Engineer: A tryptophan on a loop marks this site on the target, a DUF5615 domain-containing protein from Halobacteria.

The target sequence is MSTGLYCDESIWTPVADGLRRRGWTVHTAREEETLGDPDREQLRYAIENDWTPLMFDDDFLSLVEGDGLDHYGAIYVRQSGRKIGDVVKAVDSHLQDRADDDTSIHYL

The starting nanobody is QLQLVESGGGLVQAGGSMRLSCAASRNISKFAVGWHRQAPGKQRELVAKIRYGRPTYADSVKGRFTISRDNTKNTVYLQMNSLKVEDTAVYYCAARRGSKPEIYWGQGTQVTVSS

A model of the two together, with the target as the first chain:
């Protein structure tokens, strides 16, 4: 079964690394070679792989909130003004509580 | 931490039906769940899964098999209809927490379809 989070370029590398240290599977735009692709194509790529997008970018958020792309849930996380550890903890807490059938957008 | 135990396998005539059950040792509402099978001399293959609340199936079983779950009983089911000899395999229940790499497996239940 394919699994993981998809972090677009807006997610700070230490946040992605912190989530991996807590045992989560994380895919990044750099590693997937999607860096620089249009936001809509990055979202489609993540959904096609059954990954949950993790994002900070308002433009990316507008795509998931808007019409036209089915998704299985997404996580918007505010990074600015927060310690890396607090961001990691917020995402980790959410993922630990997430039901399998929760396909809504979560704002952390 | 998660134990899975399959039951309901056995011998069935081709064209028949069978329902497999998979009992989980704890609440599985946070888990994607699925059924895999392994025929003699073949690799284990995905048969059906529920992920993001959505069931999906291998092409070879689509329209004949139905995966379901009952969260009040911590149980996953596979309803198998119109069984073929080619469906003969050991069937394994699987579960994975979303975005975690570890897959929990049951020990399997044998399904034998006779002509």
């Amino acid at each position: 079964m394919s699994t993981g989070l998809y972090c677009d370029e807006s997610i700070w590398t230490p946040v992605a690394d912190g989530l991996r240290r807590r045992g989560w599977t994380v895919h990044t735009a750099r590693e997937e070679e999607t860096l620089g692709d249009p936001d809509r194509e990055q979202l489609r790529y993540a959904i096609e792989n059954d990954w949950t997008p993790l994002m900070f970018d308002d433009d990316f958020l507008s795509l998931v909130e808007g019409d036209g792309l089915d998704h299985y849930g997404a996580i918007y996380v505010r990074q600015s003004g927060r310690k890396i550890g607090d961001v990691v903890k917020a995402v980790d807490s959410h993922l630990q509580d997430r039901a399998d059938d929760d396909t809504s957008i979560h704002y952390l | 931490q998660l134990q899975l135990v399959e039951s309901g396998g056995g011998l069935v005539q081709a064209g028949g039906s069978m329902r497999l059950s998979c009992a989980a040792s704890r609440n599985i509402s946070k888990f994607a769940v699925g059924w895999h099978r392994q025929a003699p001399g073949k690799q284990r293959e995905l048969v059906a899964k529920i992920r993001y609340g959505r069931p999906t199936y291998a092409d070879s079983v689509k329209g004949r098999f139905t995966i379901s779950r009952d969260n009040t009983k911590n149980t996953v089911y596979l309803q198998m209809n119109s069984l073929k000899v080619e469906d003969t395999a050991v069937y394994y229940c699987a579960a994975r927490r979303g975005s975690k790499p570890e897959i929990y497996w049951g020990q399997g239940t044998q399904v034998t379809v006779s002509s």

Analyst: Every structure and change in binding here is a computational prediction, and none is measured. Each variant is compared with the reference, the best design so far.

Engineer: What about glutamate in place of the binder's Arg51? This CDR2 arginine hydrogen-bonds to target Ser2, Thr3 and Asp50.

Analyst: The swap is predicted to be strongly deleterious, leaving no reliable binding pose. A negative charge is probably unwelcome beside target Asp50.

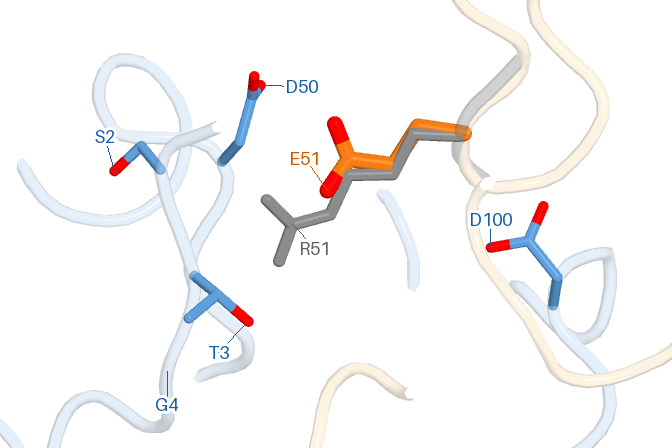
Glutamate (orange) in place of Arg51 (gray) is overlaid on the reference pose, with target Ser2, Thr3 and Asp50 in blue. Each close-up shows one of several predicted models, with close polar atoms joined by dashes; the discussion ignores those that don't recur across predictions.

Engineer: In CDR3, Arg96 rests against target Met1 and Thr3 and hydrogen-bonds to the Met1 backbone. How does methionine fare in its place?

Analyst: The prediction is neutral. Methionine keeps the packing without the hydrogen bond, so that bond seems dispensable. The reference stays.

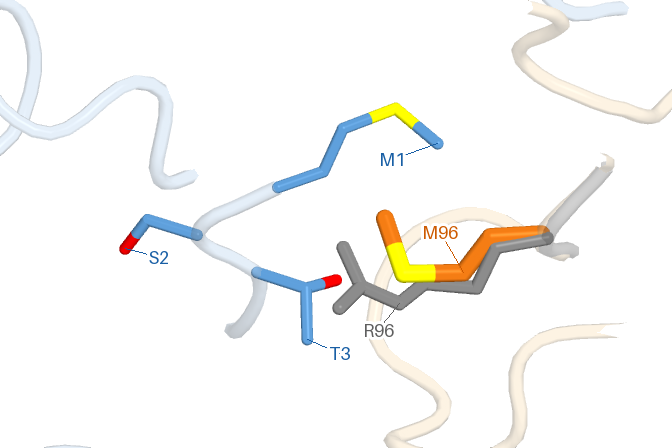
Methionine in place of Arg96 appears with target Met1, Ser2 and Thr3.

Engineer: And alanine in place of Pro101, a CDR3 residue that only grazes target Gly23 and Thr25?

Analyst: That is predicted to be severely deleterious, and the binder's placement becomes uncertain. Such faint contacts don't explain it, but proline's restricted backbone may hold the loop in shape.

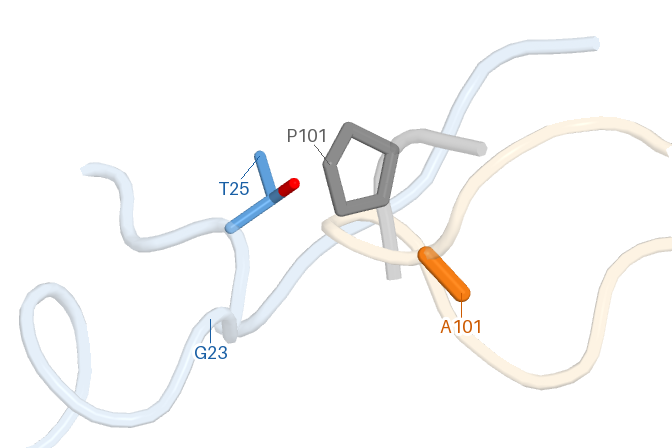
Alanine in place of Pro101 is overlaid on the reference pose near target Gly23 and Thr25.

Engineer: Arg54 in CDR2 lies against target Tyr72. What does tyrosine do in its place?

Analyst: A strongly deleterious effect is predicted, with no dependable pose. A rigid, uncharged ring may be a poor substitute for a flexible cation near target Tyr72 and Asp50.

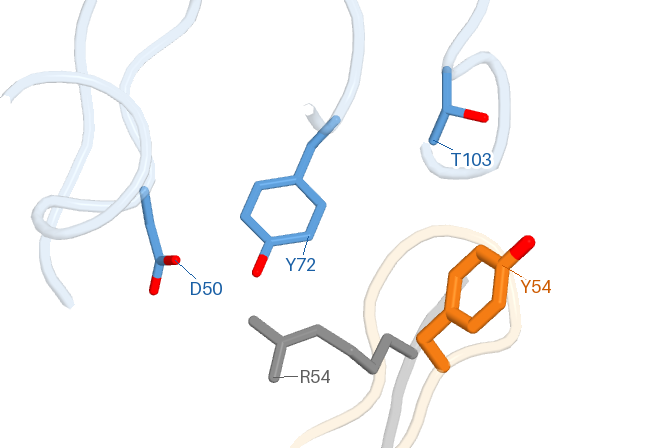
Tyrosine in place of Arg54 is overlaid on the reference pose near target Asp50, Tyr72 and Thr103.

Engineer: And valine in place of that same Arg54?

Analyst: It too is predicted to be strongly deleterious, with the pose unresolved. Since both a large and a small replacement fail, arginine's charge and reach probably matter.

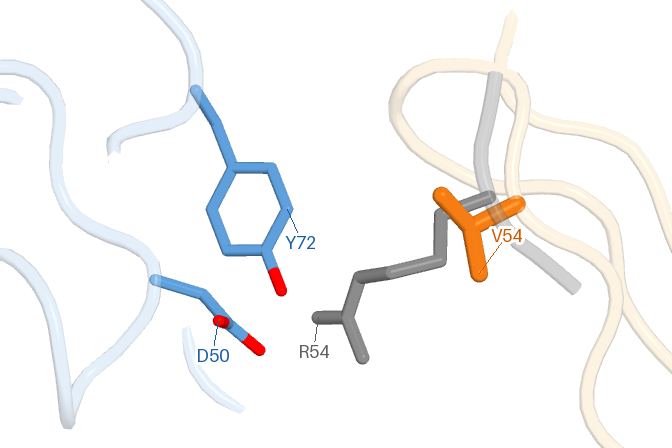
Valine in place of Arg54 appears with target Asp50 and Tyr72.

Engineer: Consider serine in place of Lys30 with glutamine in place of Ser99. The CDR1 lysine hydrogen-bonds to target Gln96's backbone. The CDR3 serine touches target Gly4 and Trp24, and its backbone bonds to Thr3 and Thr25.

Analyst: Together they are predicted to be highly deleterious. No convincing complex emerges, and neither swap can be blamed separately.

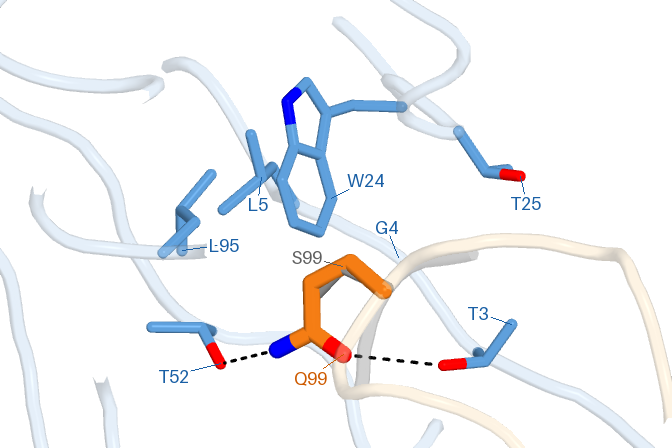
Glutamine in place of Ser99 appears with target Gly4, Trp24 and Thr25.

Engineer: How about isoleucine in place of Phe31, in CDR1, which just brushes target Asp100?

Analyst: The predicted effect is severely deleterious, with no settled pose. Direct contact explains little, though the ring might support the binder's own loops.

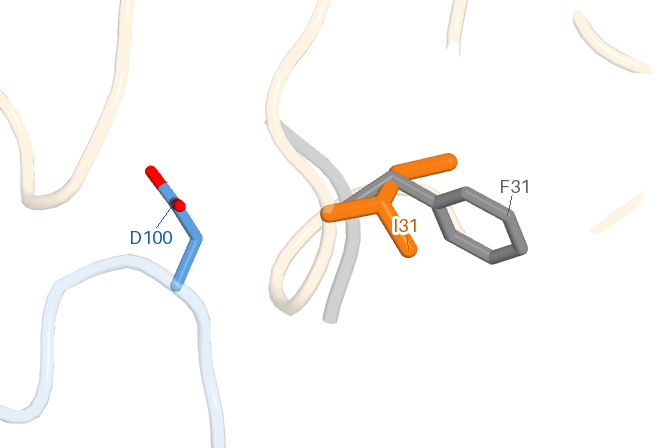
Isoleucine in place of Phe31 is overlaid on the reference pose near target Asp100.

Engineer: What about phenylalanine in place of Ser99, the serine against target Gly4 and Trp24?

Analyst: This is predicted to be beneficial and becomes the reference. Phenylalanine keeps serine's contacts and also reaches target Leu5, Thr52, Leu95 and Arg98, apparently filling a largely hydrophobic pocket. Binder Arg97 gains a hydrogen bond to target Leu95's backbone.

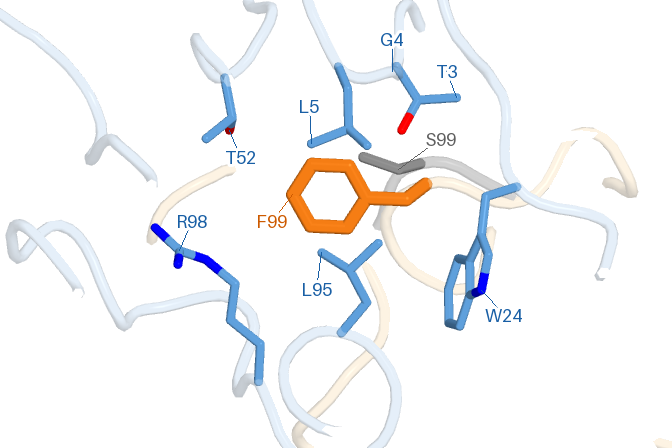
Phenylalanine in place of Ser99 appears with target Leu5, Trp24, Thr52 and Leu95.

Engineer: Take valine in place of Tyr52 with asparagine in place of Ala95. The CDR2 tyrosine packs against target Asp50 and Tyr72 and bonds to the Asp50 backbone, while the CDR3 alanine hardly meets target Met1.

Analyst: The pair is predicted to be strongly deleterious, without a trustworthy pose. Losing the ring could contribute, but the two effects are inseparable.

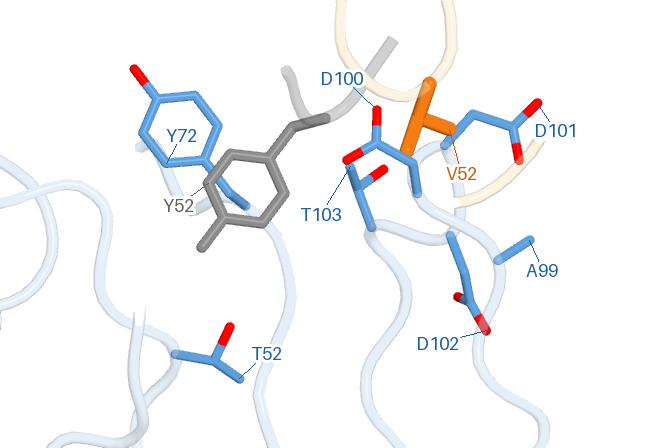
Valine in place of Tyr52 is overlaid on the reference pose near target Tyr72 and Asp100.

Engineer: And methionine in place of Val33, a CDR1 residue that skims target Met1?

Analyst: It is predicted to be neutral and isn't kept. The new side chain finds no lasting contact, although binder Lys49 now touches target Met1. The position seems peripheral.

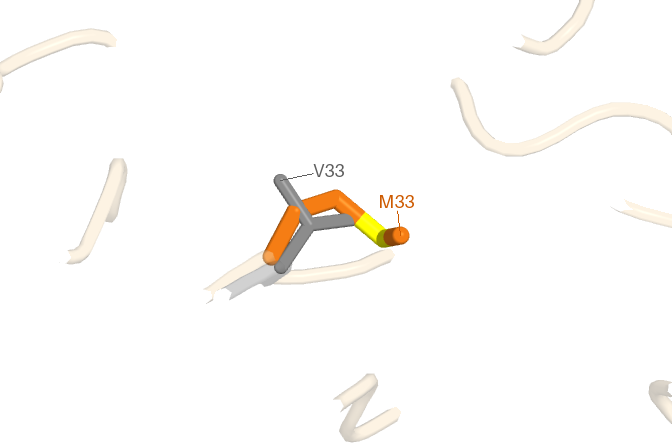
Methionine in place of Val33 appears with no target residue close enough to draw.

Engineer: What of threonine in place of Gly53 with glutamine in place of Phe99? The CDR2 glycine's backbone bonds to target Asp100, and the phenylalanine occupies the pocket.

Analyst: The prediction is highly deleterious, with no clear docking position. Threonine may strain the loop, or glutamine may suit the pocket poorly; this variant can't distinguish them.

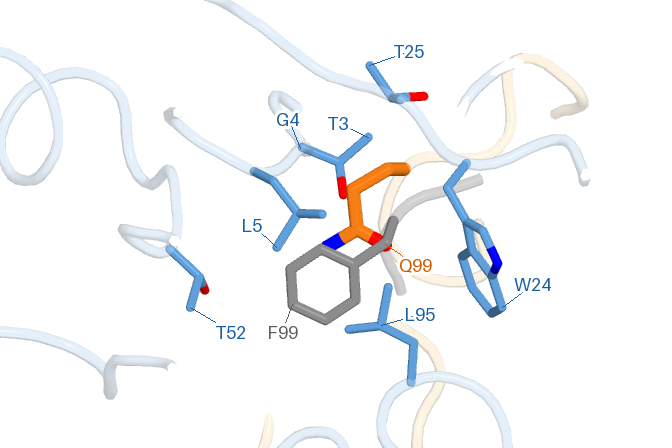
Glutamine in place of Phe99 is overlaid on the reference pose near target Leu5, Trp24 and Leu95.

Engineer: How does lysine fare in place of Tyr52, the ring against target Asp50 and Tyr72?

Analyst: It is predicted to be deleterious. Lysine still touches target Tyr72, and both it and binder Arg51 form salt bridges with target Asp50. Those apparently don't repay the loss of tyrosine's packing on Asp50 and its hydrogen bond to that backbone.

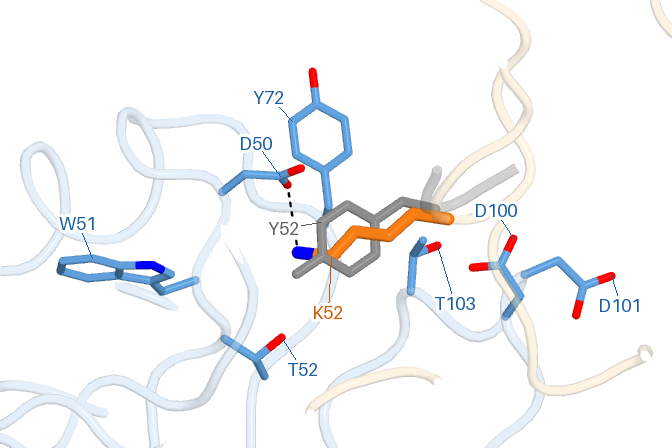
Lysine in place of Tyr52 appears with target Asp50, Tyr72 and Asp100.

Engineer: Arg97 in CDR3 hydrogen-bonds to the backbone of target Leu95 and Gln96. What happens with threonine in its place?

Analyst: A deleterious effect is predicted. Threonine, probably too short, holds no stable contact. Binder Gly98 gains a backbone bond to target Gly4, but binder Arg51 and Lys100 lose their bonds to target Thr3 and Arg22, respectively.

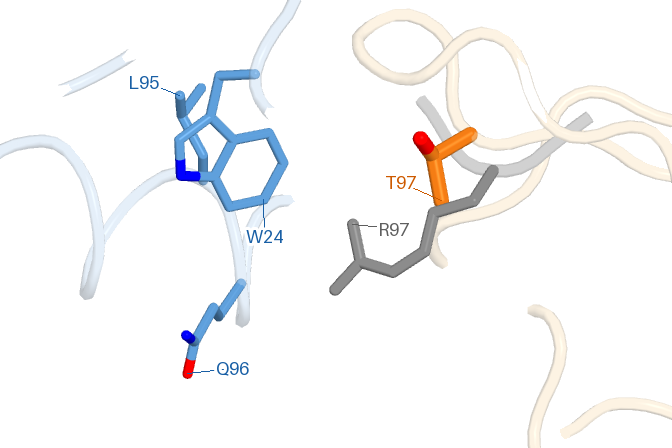
Threonine in place of Arg97 appears with target Trp24, Leu95 and Gln96.

Engineer: And histidine in place of Phe99, in the pocket beside target Trp24?

Analyst: That is predicted to be strongly deleterious. Histidine keeps most contacts and hydrogen-bonds to target Thr52, but misses target Arg98, and binder Arg97 loses its bond to target Leu95. Burying a more polar ring likely costs more than one hydrogen bond returns.

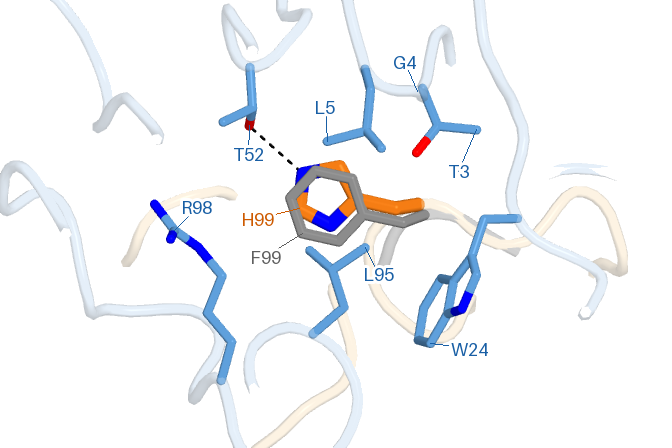
Histidine in place of Phe99 appears with target Trp24, Thr52, Leu95 and Arg98.

Engineer: What about glutamine in place of Arg96, which bonds to target Met1 and lies along Met1 and Thr3?

Analyst: The swap is predicted to be beneficial and joins Phe99 in the reference. Glutamine keeps only the packing. Binder Lys49 gains contact with target Met1, while binder Arg51 loses its packing on target Thr3 and its bond to Asp50. Methionine packs on the same residues without benefit, so contacts alone don't explain the gain.

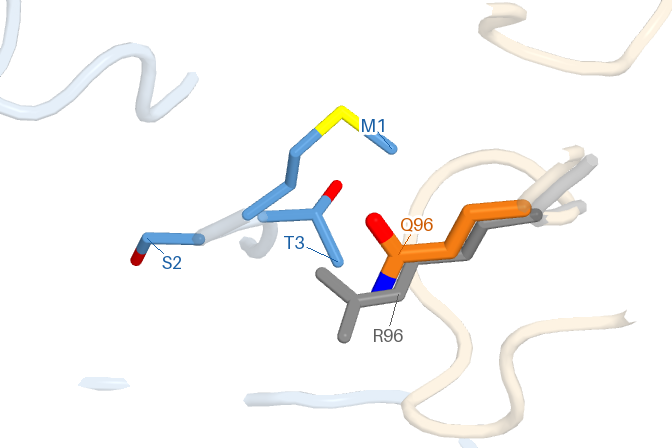
Glutamine in place of Arg96 appears with target Met1, Ser2 and Thr3.

Engineer: And leucine in place of Ile50, in CDR2, which scarcely reaches target Asp100?

Analyst: Neutral is the prediction, so isoleucine stays. Leucine's contact is equally faint, and the binder's framework Arg69 loses its salt bridge to target Asp100 at no evident cost.

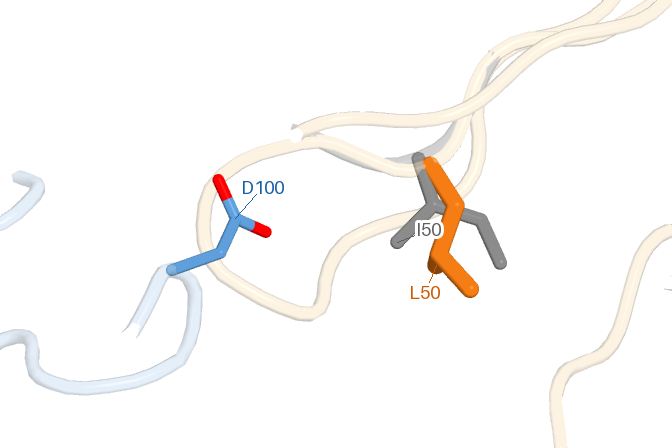
Leucine in place of Ile50 appears with target Asp100.

Engineer: Binder Gln96 now lies against target Met1 and Thr3. How does phenylalanine do in its place?

Analyst: It is predicted to be severely deleterious. The ring touches the same residues and binder Arg97 gains packing on target Gln96, but binder Arg51 loses its bond to target Ser2. The bulk may crowd the target's N-terminus.

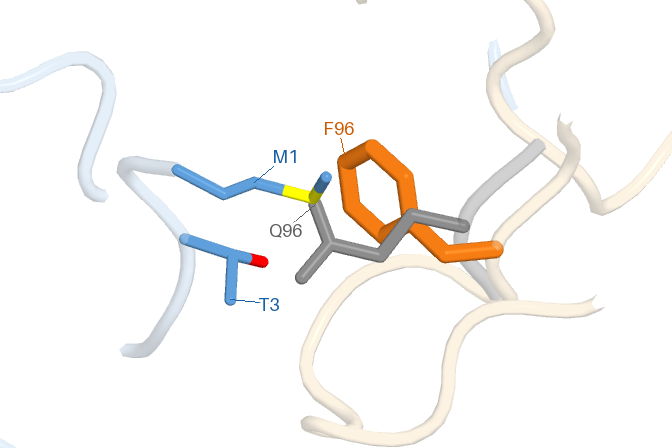
Phenylalanine in place of binder Gln96 appears with target Met1 and Thr3.

Engineer: Consider glutamine in place of Arg51 with histidine in place of Tyr52. The arginine bonds to target Ser2 and Thr3, and the tyrosine lies against target Asp50 and Tyr72.

Analyst: Together they are predicted to be beneficial, and both enter the reference. Glutamine keeps the Ser2 bond, loses the Thr3 bond and packs against Asp50, while histidine preserves tyrosine's contacts. Binder Gly53 adds a backbone bond to target Asp100, and binder Arg97 meets target Trp24. Smaller side chains may seat CDR2 better, but neither earns individual credit.

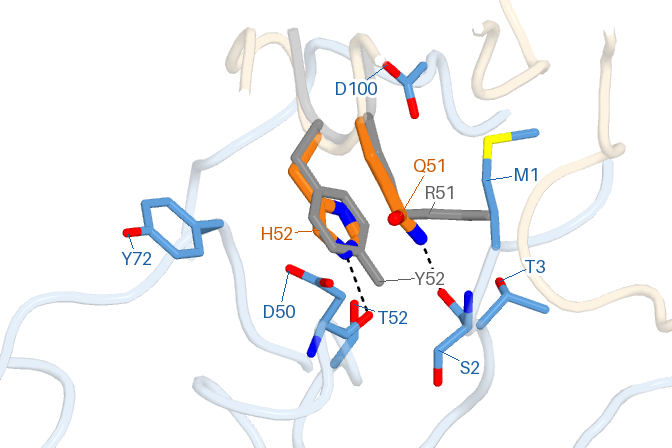
Glutamine in place of Arg51 and histidine in place of Tyr52 appear with target Ser2, Asp50, Tyr72 and Asp100.

Engineer: What about arginine in place of Lys100? This CDR3 lysine bonds to target Arg22's backbone and rests on Gly23 and Trp24.

Analyst: The predicted effect is neutral, so lysine stays. Arginine adds a bond to target Gly23's backbone, but either long cation seems to serve.

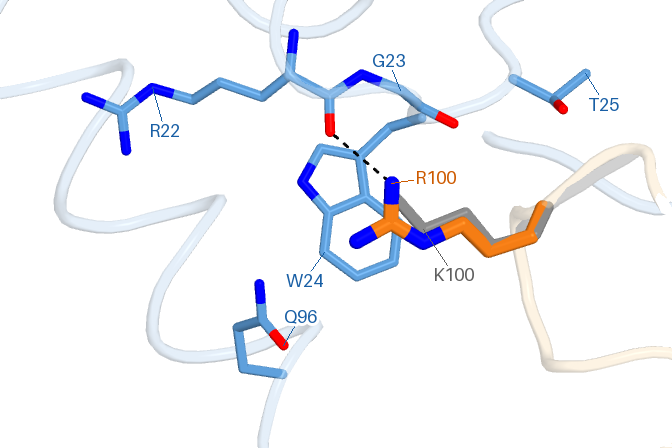
Arginine in place of Lys100 appears with target Arg22, Gly23 and Trp24.

Engineer: Which design is best overall?

Analyst: The one carrying Gln51, His52, Gln96 and Phe99, predicted to bind far better than the start, with a confidently modelled interface.

Its sequence is QLQLVESGGGLVQAGGSMRLSCAASRNISKFAVGWHRQAPGKQRELVAKIQHGRPTYADSVKGRFTISRDNTKNTVYLQMNSLKVEDTAVYYCAAQRGFKPEIYWGQGTQVTVSS

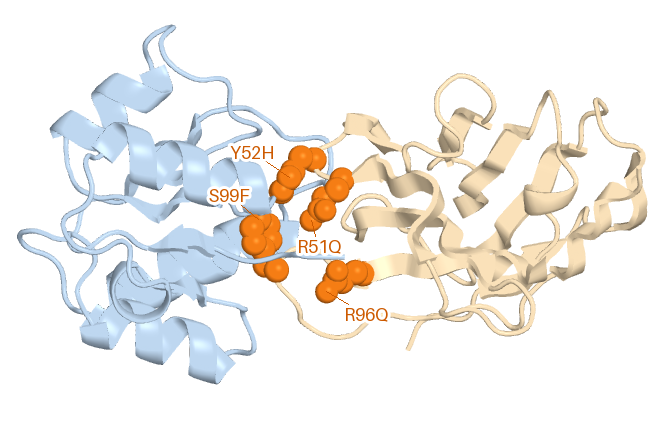
The final complex shows the target in pale blue and the binder in pale orange, with side chains that differ from the start as orange spheres.

Engineer: What does this target want from a binder?

Analyst: In CDR3, the predictions favor a hydrophobic ring at 99 for the pocket beside target Trp24, flanked by Arg97 and a long cation at 100 that reach the target's backbone, with glutamine at 96 against its N-terminus. In CDR2, they favor Gln51 paired with His52, plus Arg54, around target Asp50 and Tyr72. Arg54 bonds to both in the final model, while the backbones of binder Ser29 and Gly53 hold target Asp100.

They also favor keeping binder Phe31 and Pro101 despite their faint contacts. They disfavor an acid at 51, lysine at 52, tyrosine or valine at 54, a bulky ring at 96, a short side chain at 97 and a polar one at 99.